# Nanobody replacements against an Hsp90 activator homologue

The surface this nanobody covers combines glycine-rich loops with hydrophobic and polar side chains from neighbouring helices and strands. It belongs to a bacterial Activator of Hsp90 ATPase homologue 1/2-like C-terminal domain-containing protein. All structures here are predicted, and every verdict on binding is computed from them rather than measured.

Target sequence: MSANIYQEVIIHSSPNSVYETLLNEQQFSEVTGGAPTKIVPEEGGHFSLFGGMIEGRTIELVANERIVQAWRAANWEPGVYSIAKFDIQTKGDETLLVFTHSGFPEEQKPHLEAGWHENYWLPLQKHLSE

Starting nanobody: QVQLVESGGGLVQAGGSLRLSCAASGFISSLNVMAWYRQAPGKEREWVAAISSIGGSTRYADSVKGRFTISRDNAKNTVYLQMNSLKPEDTAVYYCNVLERVGPFRFKRYWGQGTQVTVSA

In silico complex, binder last:
């Protein structure tokens, strides 16, 4: 049985800035308060985020428009991945980020839903508005 | 509840060294990141260095790279910052920070009260 998360976020910055911040290991590390971060910013590239607490591989990149990742928490059962999709859209001088997340363990949905806001959107908005 | 206590701050002449320590008390999950931040008078708090519990991966702000070394002792839940070749612009209150995983994708940040480092010309 698959579970879904759907979220929309306004980010007061350009689509290019949002796209680059999500894929640049130095910038993403700054978003997380300096957590050690590794990102190979290409399709098939491995990533390790939040000091290794989140990991996965990039599935698809469309410059400034879309990022799709095979994404997991490091403590999930081996081989369990979810799909995280970042649709990055222009909205005036801002960005509308349309986020979907599927294929994660269903019992974790409330934690994941809150976690995307707390760990990604709020820090990302703060980082790009500074 | 995690509590962080920094120590090792003080007054030092430019070119000198200090070693900061931050001990974390209470329960901390095995997945965490320990970091140092600093705040100079009239400025925003800035990140300085971080070290993960997994593999001991480290990261440094450009302004301190090559002069500062972060390390940790997992058995003592303690993070250290060795500060060498100190400059007057390193003068700040230094804060310990822990980012701890408290659920599948929930993290919590803890802050210490800070320790003053003053570098005289």
């Amino acid at each position: 049985m698959s579970a879904n998360i759907y979220q929309e976020v306004i980010i007061h910055s350009s689509p290019n800035s949002v796209y680059e911040t999500l894929l640049n290991e130095q910038q993403f590390s700054e978003v997380t308060g300096g957590a050690p971060t590794k990102i190979v910013p290409e399709e098939g590239g491995h990533f390790s985020l939040f000091g290794g607490m989140i990991e996965g591989r990039t599935i698809e990149l469309v410059a400034n428009e879309r990022i799709v990742q095979a994404w997991r928490a490091a403590n999930w059962e081996p081989g369990v991945y979810s799909i995280a999709k970042f649709d990055i859209q222009t909205k005036g001088d801002e960005t509308l980020l349309v986020f979907t997340h599927s294929g994660f363990p269903e019992e974790q949905k409330p934690h994941l839903e809150a976690g995307w806001h707390e760990n990604y959107w709020l820090p990302l908005q703060k980082h790009l508005s500074e | 509840q995690v509590q962080l206590v920094e120590s090792g701050g003080g007054l030092v002449q430019a070119g000198g060294s200090l070693r900061l320590s931050c001990a974390a008390s209470g329960f901390i999950s095995s997945l965490n990141v320990m970091a140092w931040y600093r705040q100079a008078p009239g400025k925003e708090r800035e990140w300085v260095a971080a070290i993960s519990s997994i593999g001991g991966s480290t990261r440094y702000a450009d302004s301190v790279k090559g002069r500062f070394t972060i390390s940790r002792d997992n058995a003592k839940n303690t993070v250290y910052l060795q500060m060498n070749s100190l400059k007057p612009e390193d003068t700040a209150v230094y804060y310990c920070n822990v980012l701890e995983r408290v659920g599948p994708f929930r993290f919590k940040r803890y802050w210490g009260q800070g320790t003053q480092v003053t570098v005289s010309a």

Numbering is sequential along each chain and follows no antibody scheme. Each round alters the running best, initially the starting nanobody, and every replacement is in the binder.

## Round 1: Arg59Lys/Phe107Tyr

Problem: In CDR2, Arg59 hydrogen-bonds to target Ser29, while Phe107 in CDR3 rests against target Phe50, Met53 and Asn119. What do lysine and tyrosine do in their places?

Solution: The pair is expected to hurt and is dropped. No reliable pose emerges. Lysine's shorter reach or a hydroxyl beside hydrophobic residues could be responsible.

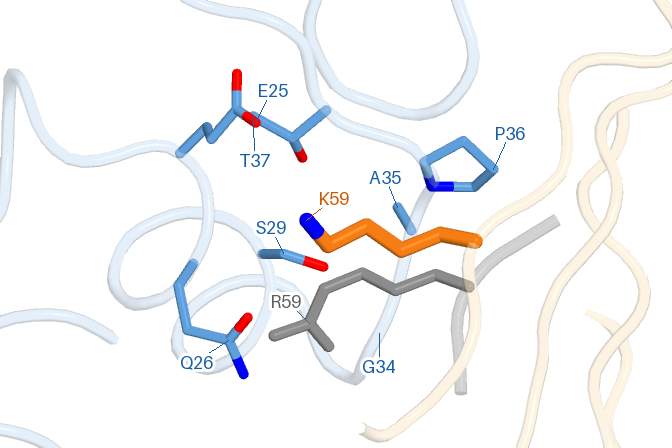
Arg59Lys near target Ser29 and Pro36, with the old side chain gray, the new one orange and target residues blue. Throughout, dashed lines are the polar contacts of just the one model drawn; some don't hold up in repeat predictions, and the text doesn't count them.

## Round 2: Val33Leu/Phe107Leu

Problem: Val33 in CDR1 touches target Ala35 and Pro36, and binder Phe107 meets target Phe50, Met53 and Asn119. How does leucine fare at both positions?

Solution: This is expected to be a weaker binder, so the start stays. The model cannot place it with confidence. Leucine may crowd position 33 or cover less than the flat ring at 107.

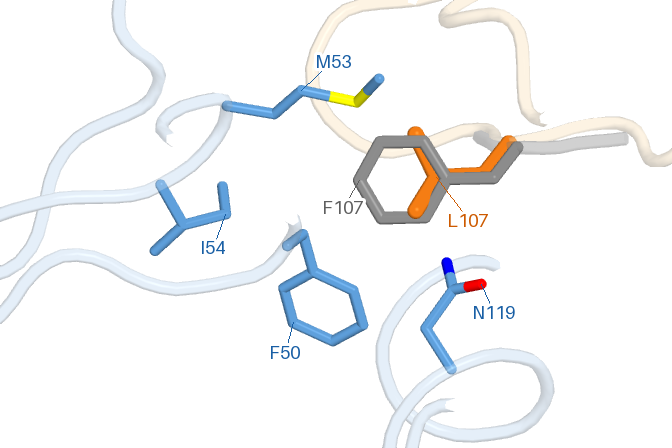
Phe107Leu beside target Phe50, Met53, Ile54 and Asn119.

## Round 3: Leu99Ala/Arg106Asn

Problem: Within CDR3, Leu99 grazes target Phe50 and Met53, and Arg106 lies against target His111. What follows from shortening both?

Solution: The predicted effect is negative, and neither is kept. The binding arrangement becomes uncertain, perhaps because one or both shorter side chains no longer reach the target.

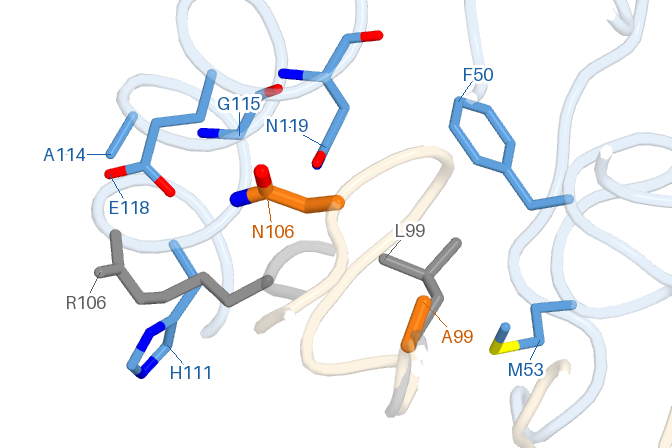
Leu99Ala/Arg106Asn laid onto the earlier pose, near target Phe50, Met53 and His111.

## Round 4: Asn32Val

Problem: Asn32 in CDR1 only brushes target Met53. What happens when it becomes a hydrophobic valine?

Solution: Valine is expected to hurt and is discarded. There is no dependable pose, and so faint an original contact does not explain the loss. Asparagine may help shape the loop.

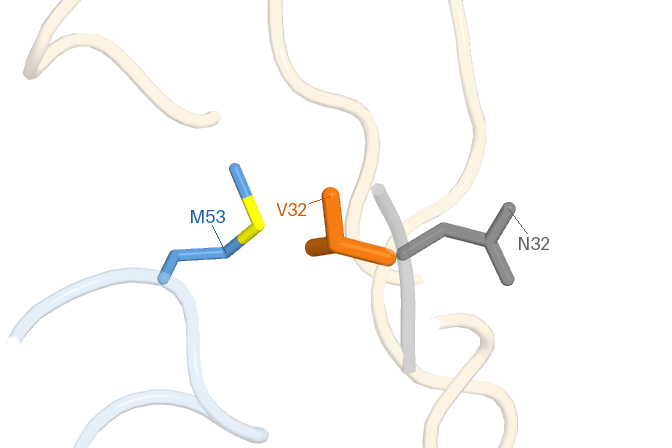
Asn32Val beside target Met53.

## Round 5: Leu31Phe/Ile51Thr

Problem: Leu31 in CDR1 sits against target Met53, and Ile51 in CDR2 skims target Pro36. How do an aromatic ring and a small polar residue compare?

Solution: Predicted binding is about unchanged, and the start remains the running best. Phe31 only grazes target Met53 and Asn75, and Thr51 has no lasting contact. Binder Ser52 gains a hydrogen bond to the target's Gly51 backbone, and binder Ile54 reaches target Met53, so gains may offset losses.

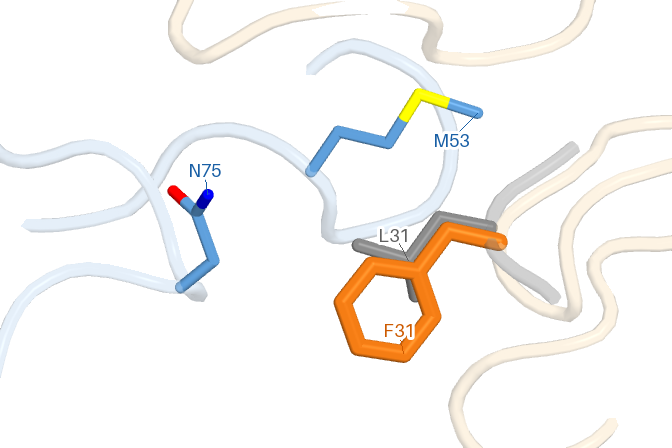
Leu31Phe beside target Met53 and Asn75.

## Round 6: Gly103Ala/Pro104Gly

Problem: In CDR3, Gly103 has no steady partner, while Pro104 leans on target Gln108 and His111. What comes of adding a methyl group at 103 and removing the ring at 104?

Solution: The pair is expected to help and joins the running best. Ala103 now contacts target His111, and binder Arg106 gains target Ala114 and Glu118, although Gly104 scarcely reaches proline's partners. The added packing may outweigh that loss, but neither replacement is tested alone.

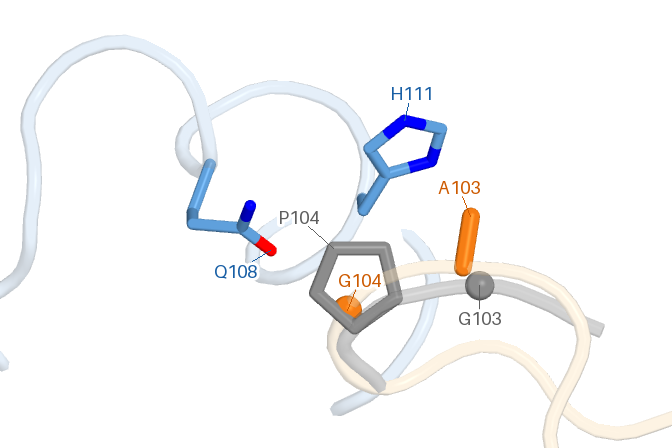
Gly103Ala/Pro104Gly beside target Gln108 and His111.

## Round 7: Phe105Tyr/Arg109Ala

Problem: Phe105 in CDR3 nestles among target Phe50, Ile54, Trp71, Leu112, Gly115, Trp116, Asn119 and Tyr120, with its backbone hydrogen-bonded to Asn119. Binder Arg109 hydrogen-bonds to the target's Thr32 backbone. What do tyrosine and alanine change?

Solution: The result is expected to be a far weaker binder and is dropped. No trustworthy pose remains. Burying a hydroxyl in a largely hydrophobic pocket could be costly, as could losing arginine's bond.

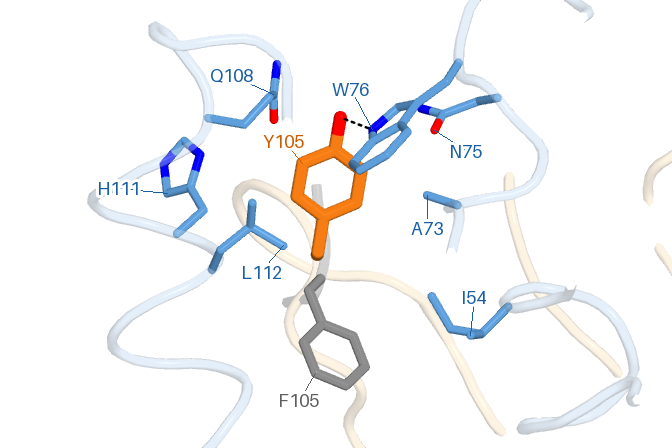
Phe105Tyr near target Ile54, Trp76, Gln108 and Leu112.

## Round 8: Ser52Pro

Problem: Ser52 in CDR2 lies against target Gly51. How does proline fare here?

Solution: The predicted effect is strongly negative, so serine stays. The complex has no confident arrangement. Proline restricts the backbone and lacks an amide hydrogen, which may distort CDR2.

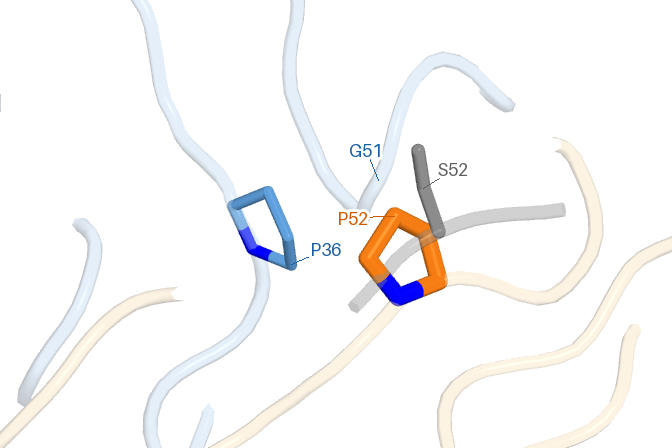
Ser52Pro beside target Pro36 and Gly51.

## Round 9: Ala103Ser/Phe105Ser

Problem: Binder Ala103 touches target His111, and binder Phe105 fills the pocket around target Ile54, Trp71 and Trp116. What if both become serine?

Solution: This is expected to hurt greatly and is not carried forward. The model finds no convincing placement. An emptied hydrophobic pocket is the likeliest cause, though Ser103 may contribute.

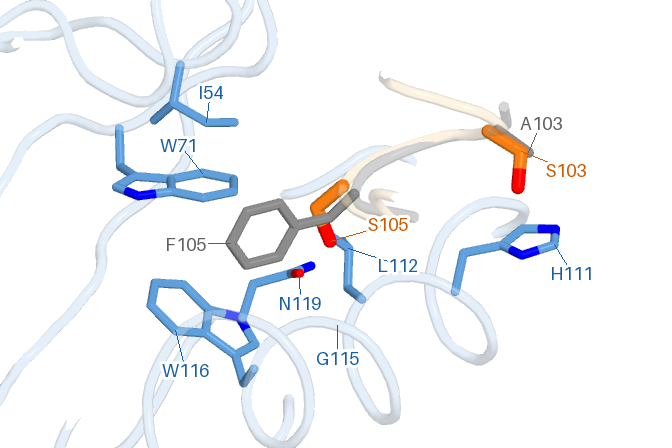
Ala103Ser/Phe105Ser near target Trp71, His111 and Trp116.

## Round 10: Leu99Pro

Problem: In the running best, Leu99 presses on target Met53 from the base of CDR3. What does proline do there?

Solution: A far weaker binder is expected, and leucine stays. The pose is unresolved. Proline probably disturbs the backbone leading into CDR3, besides giving up leucine's reach.

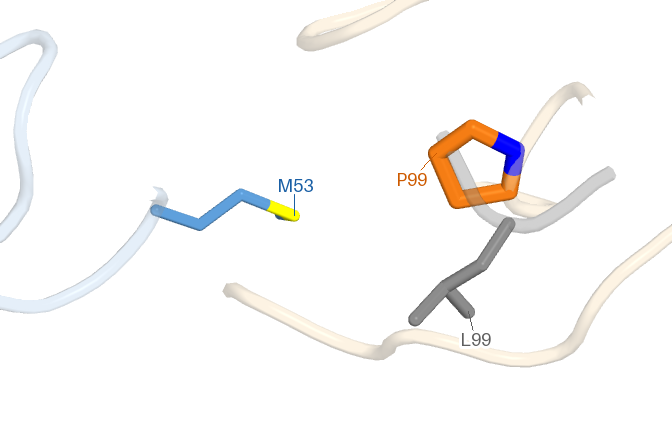
Leu99Pro beside target Met53.

## Round 11: Leu99Met/Gly104Pro

Problem: Binder Leu99 contacts target Met53, while binder Gly104 brushes target Gln108 and His111. What results from methionine at 99 and the original proline at 104?

Solution: The predicted effect is positive, and both are kept. Met99 meets target Phe50, Pro104 regains target Gln108 and His111, and binder Ile54 reaches target Met53. Binder Arg106 loses target Glu118, and Arg109 loses its bond to target Thr32. A flexible hydrophobic chain, a stiffer loop or both may more than compensate.

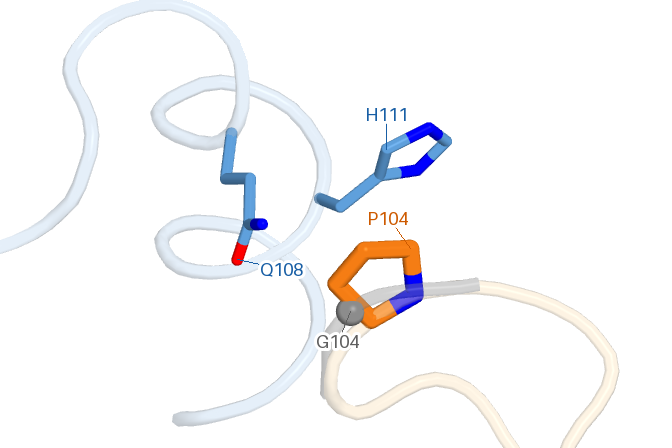
Gly104Pro beside target Gln108 and His111.

## Round 12: Arg101Ser

Problem: Arg101 in CDR3 lies along target Met53. How does a small, neutral serine compare?

Solution: Serine is expected to help and enters the running best. It only skims target Met53 and Asn75, but binder Met99 gains Met53, and Pro104 trades target His111 for Asn75 and Trp76. Binder Ser57 loses target Pro36, and Phe105 loses target Phe50. Removing arginine's broad guanidinium group may let CDR3 settle differently.

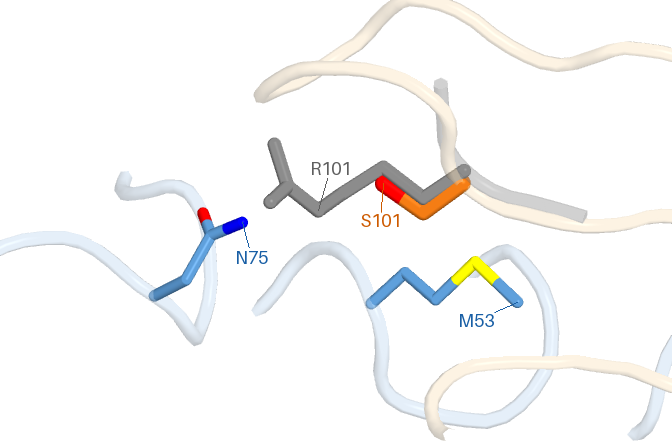
Arg101Ser beside target Met53 and Asn75.

## Round 13: Ser52Leu

Problem: Binder Ser52 still touches target Gly51. What does a larger, hydrophobic leucine do?

Solution: This is expected to be a stronger binder and becomes the running best. The pose shifts, with Leu52 against target Gly52 and Met53. Binder Leu31 and Val33 also gain Met53, and Val33 trades target Pro36 for Gly51. Framework Tyr37 loses its bond to target Gly33, and Trp47 leaves target Gly34. A hydrophobic cluster around Met53 plausibly explains the gain.

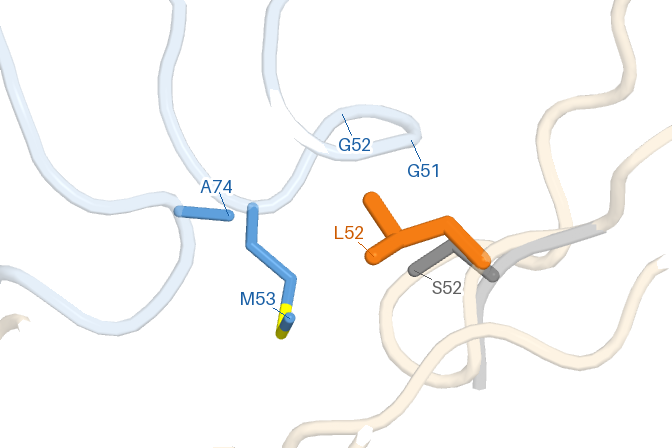
Ser52Leu near target Gly51, Gly52 and Met53, with the old binder laid onto the new pose.

## Round 14: Ser101Pro/Arg109His

Problem: Binder Ser101 grazes target Met53, and binder Arg109 now hydrogen-bonds to the backbone of target Thr32 and Gly33. What follows with proline and histidine?

Solution: The pair is expected to hurt badly and is discarded. His109 has no steady contact, and binder Arg59 and Tyr60 lose their respective contacts with target Gly51 and Lys38. Binder Pro101, Ala103 and Phe105 do gain packing on target Met53, His111 and Phe50, respectively. Histidine is probably too short for arginine's bonds, though proline may also strain the loop.

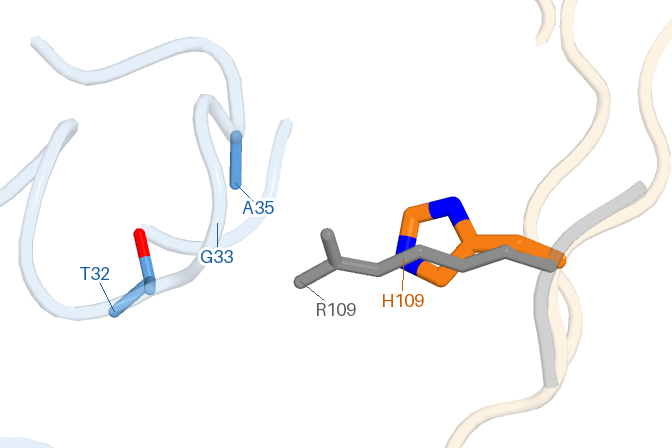
Arg109His beside target Thr32, Gly33 and Ala35.

## Round 15: Phe105Tyr/Phe107His

Problem: Binder Phe105 occupies the pocket at target Ile54, Trp71 and Trp116, and Phe107 covers target Phe50, Met53 and Asn119. How do more polar rings fare?

Solution: The predicted effect is strongly negative, and both phenylalanines stay. Tyr105 keeps the backbone bond to target Asn119 but leaves most pocket partners, hydrogen-bonding to target Trp76 and Gln108. His107 loses Asn119, and binder Pro104 loses Gln108. The new bonds seem a poor exchange for hydrophobic burial, although the two replacements cannot be separated.

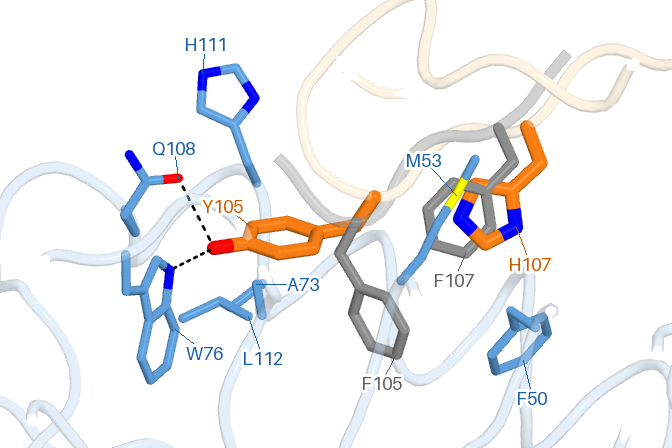
Phe105Tyr/Phe107His near target Phe50, Met53, Trp76 and Gln108.

## Round 16: Ser101Lys/Ala103Val

Problem: Binder Ser101 and Ala103 lightly touch target Met53 and His111, respectively. What does enlarging both do?

Solution: The predicted effect is roughly neutral, and the running best stands. Lys101 merely brushes target Met53 and Asn75. Val103 sits more firmly on target His111 while binder Phe107 loses target Asn119, possibly an even trade.

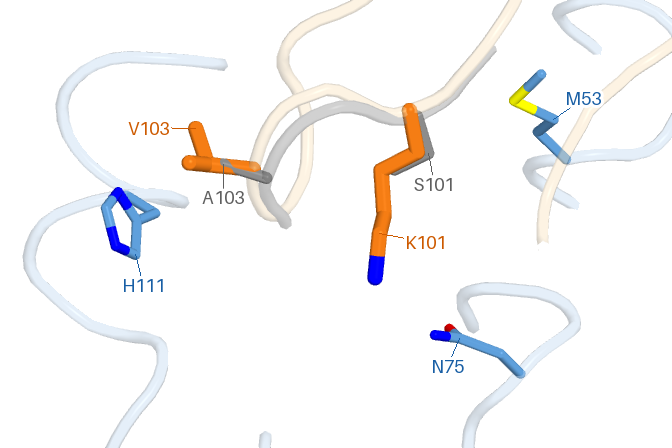
Ser101Lys/Ala103Val near target Met53, Asn75 and His111.

## Round 17: Ser101Met

Problem: Binder Ser101 scarcely reaches target Met53. What does a long, nonpolar methionine change?

Solution: Binding is expected to stay about the same, so serine is retained. Met101 does rest on target Met53, which suggests that extra packing from this position adds little.

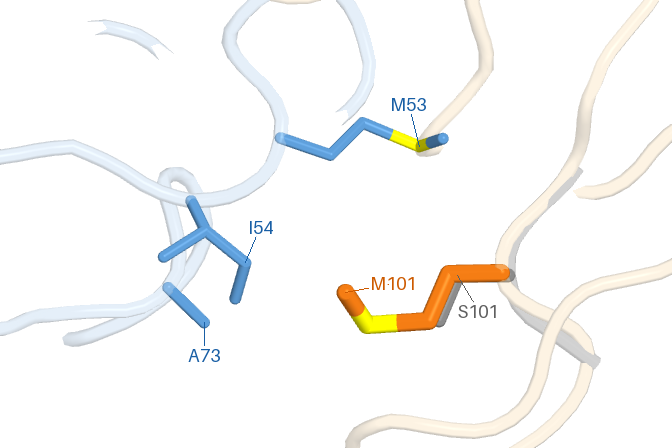
Ser101Met near target Met53, Ile54 and Ala73.

## Ser52Leu/Leu99Met/Arg101Ser/Gly103Ala

The overall best is the design from round 13, which carries these four replacements and the restored Pro104. It is expected to be a far stronger binder than the start, and its interface is predicted with confidence.

Final nanobody: QVQLVESGGGLVQAGGSLRLSCAASGFISSLNVMAWYRQAPGKEREWVAAILSIGGSTRYADSVKGRFTISRDNAKNTVYLQMNSLKPEDTAVYYCNVMESVAPFRFKRYWGQGTQVTVSA

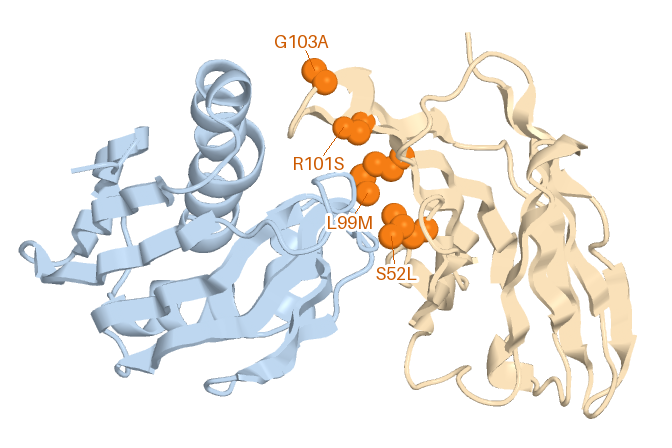
The final complex, with the target pale blue, the binder pale orange and side chains that differ from the start as orange spheres.

## What does this target want from a binder?

The predictions favor nonpolar rings in CDR3: Phe105 in the pocket lined by target Ile54, Trp71, Leu112, Trp116 and Tyr120, and Phe107 over target Phe50 and Met53. They also favor surrounding Met53 with hydrophobic side chains, here binder Leu31, Val33, Leu52 and Met99. Binder Ala103 and Pro104 suit the helix bearing target Gln108 and His111. At binder position 101, serine is preferred to arginine, and methionine does about as well as serine.

Polar contacts complete the modelled interface. Binder Arg109 reaches the backbone of target Thr32 and Gly33, Tyr37 bonds to target Gly34, and Arg59 to target Ser48 and Gly51. Framework Tyr60 and Asp62 hold target Lys38 through a backbone hydrogen bond and a salt bridge.

The predictions argue against proline at binder positions 52 and 99 and valine at 32, each tested alone. They also disfavor smaller or more polar residues at 105 and 107 and shorter ones at 109, though that evidence comes only from paired replacements.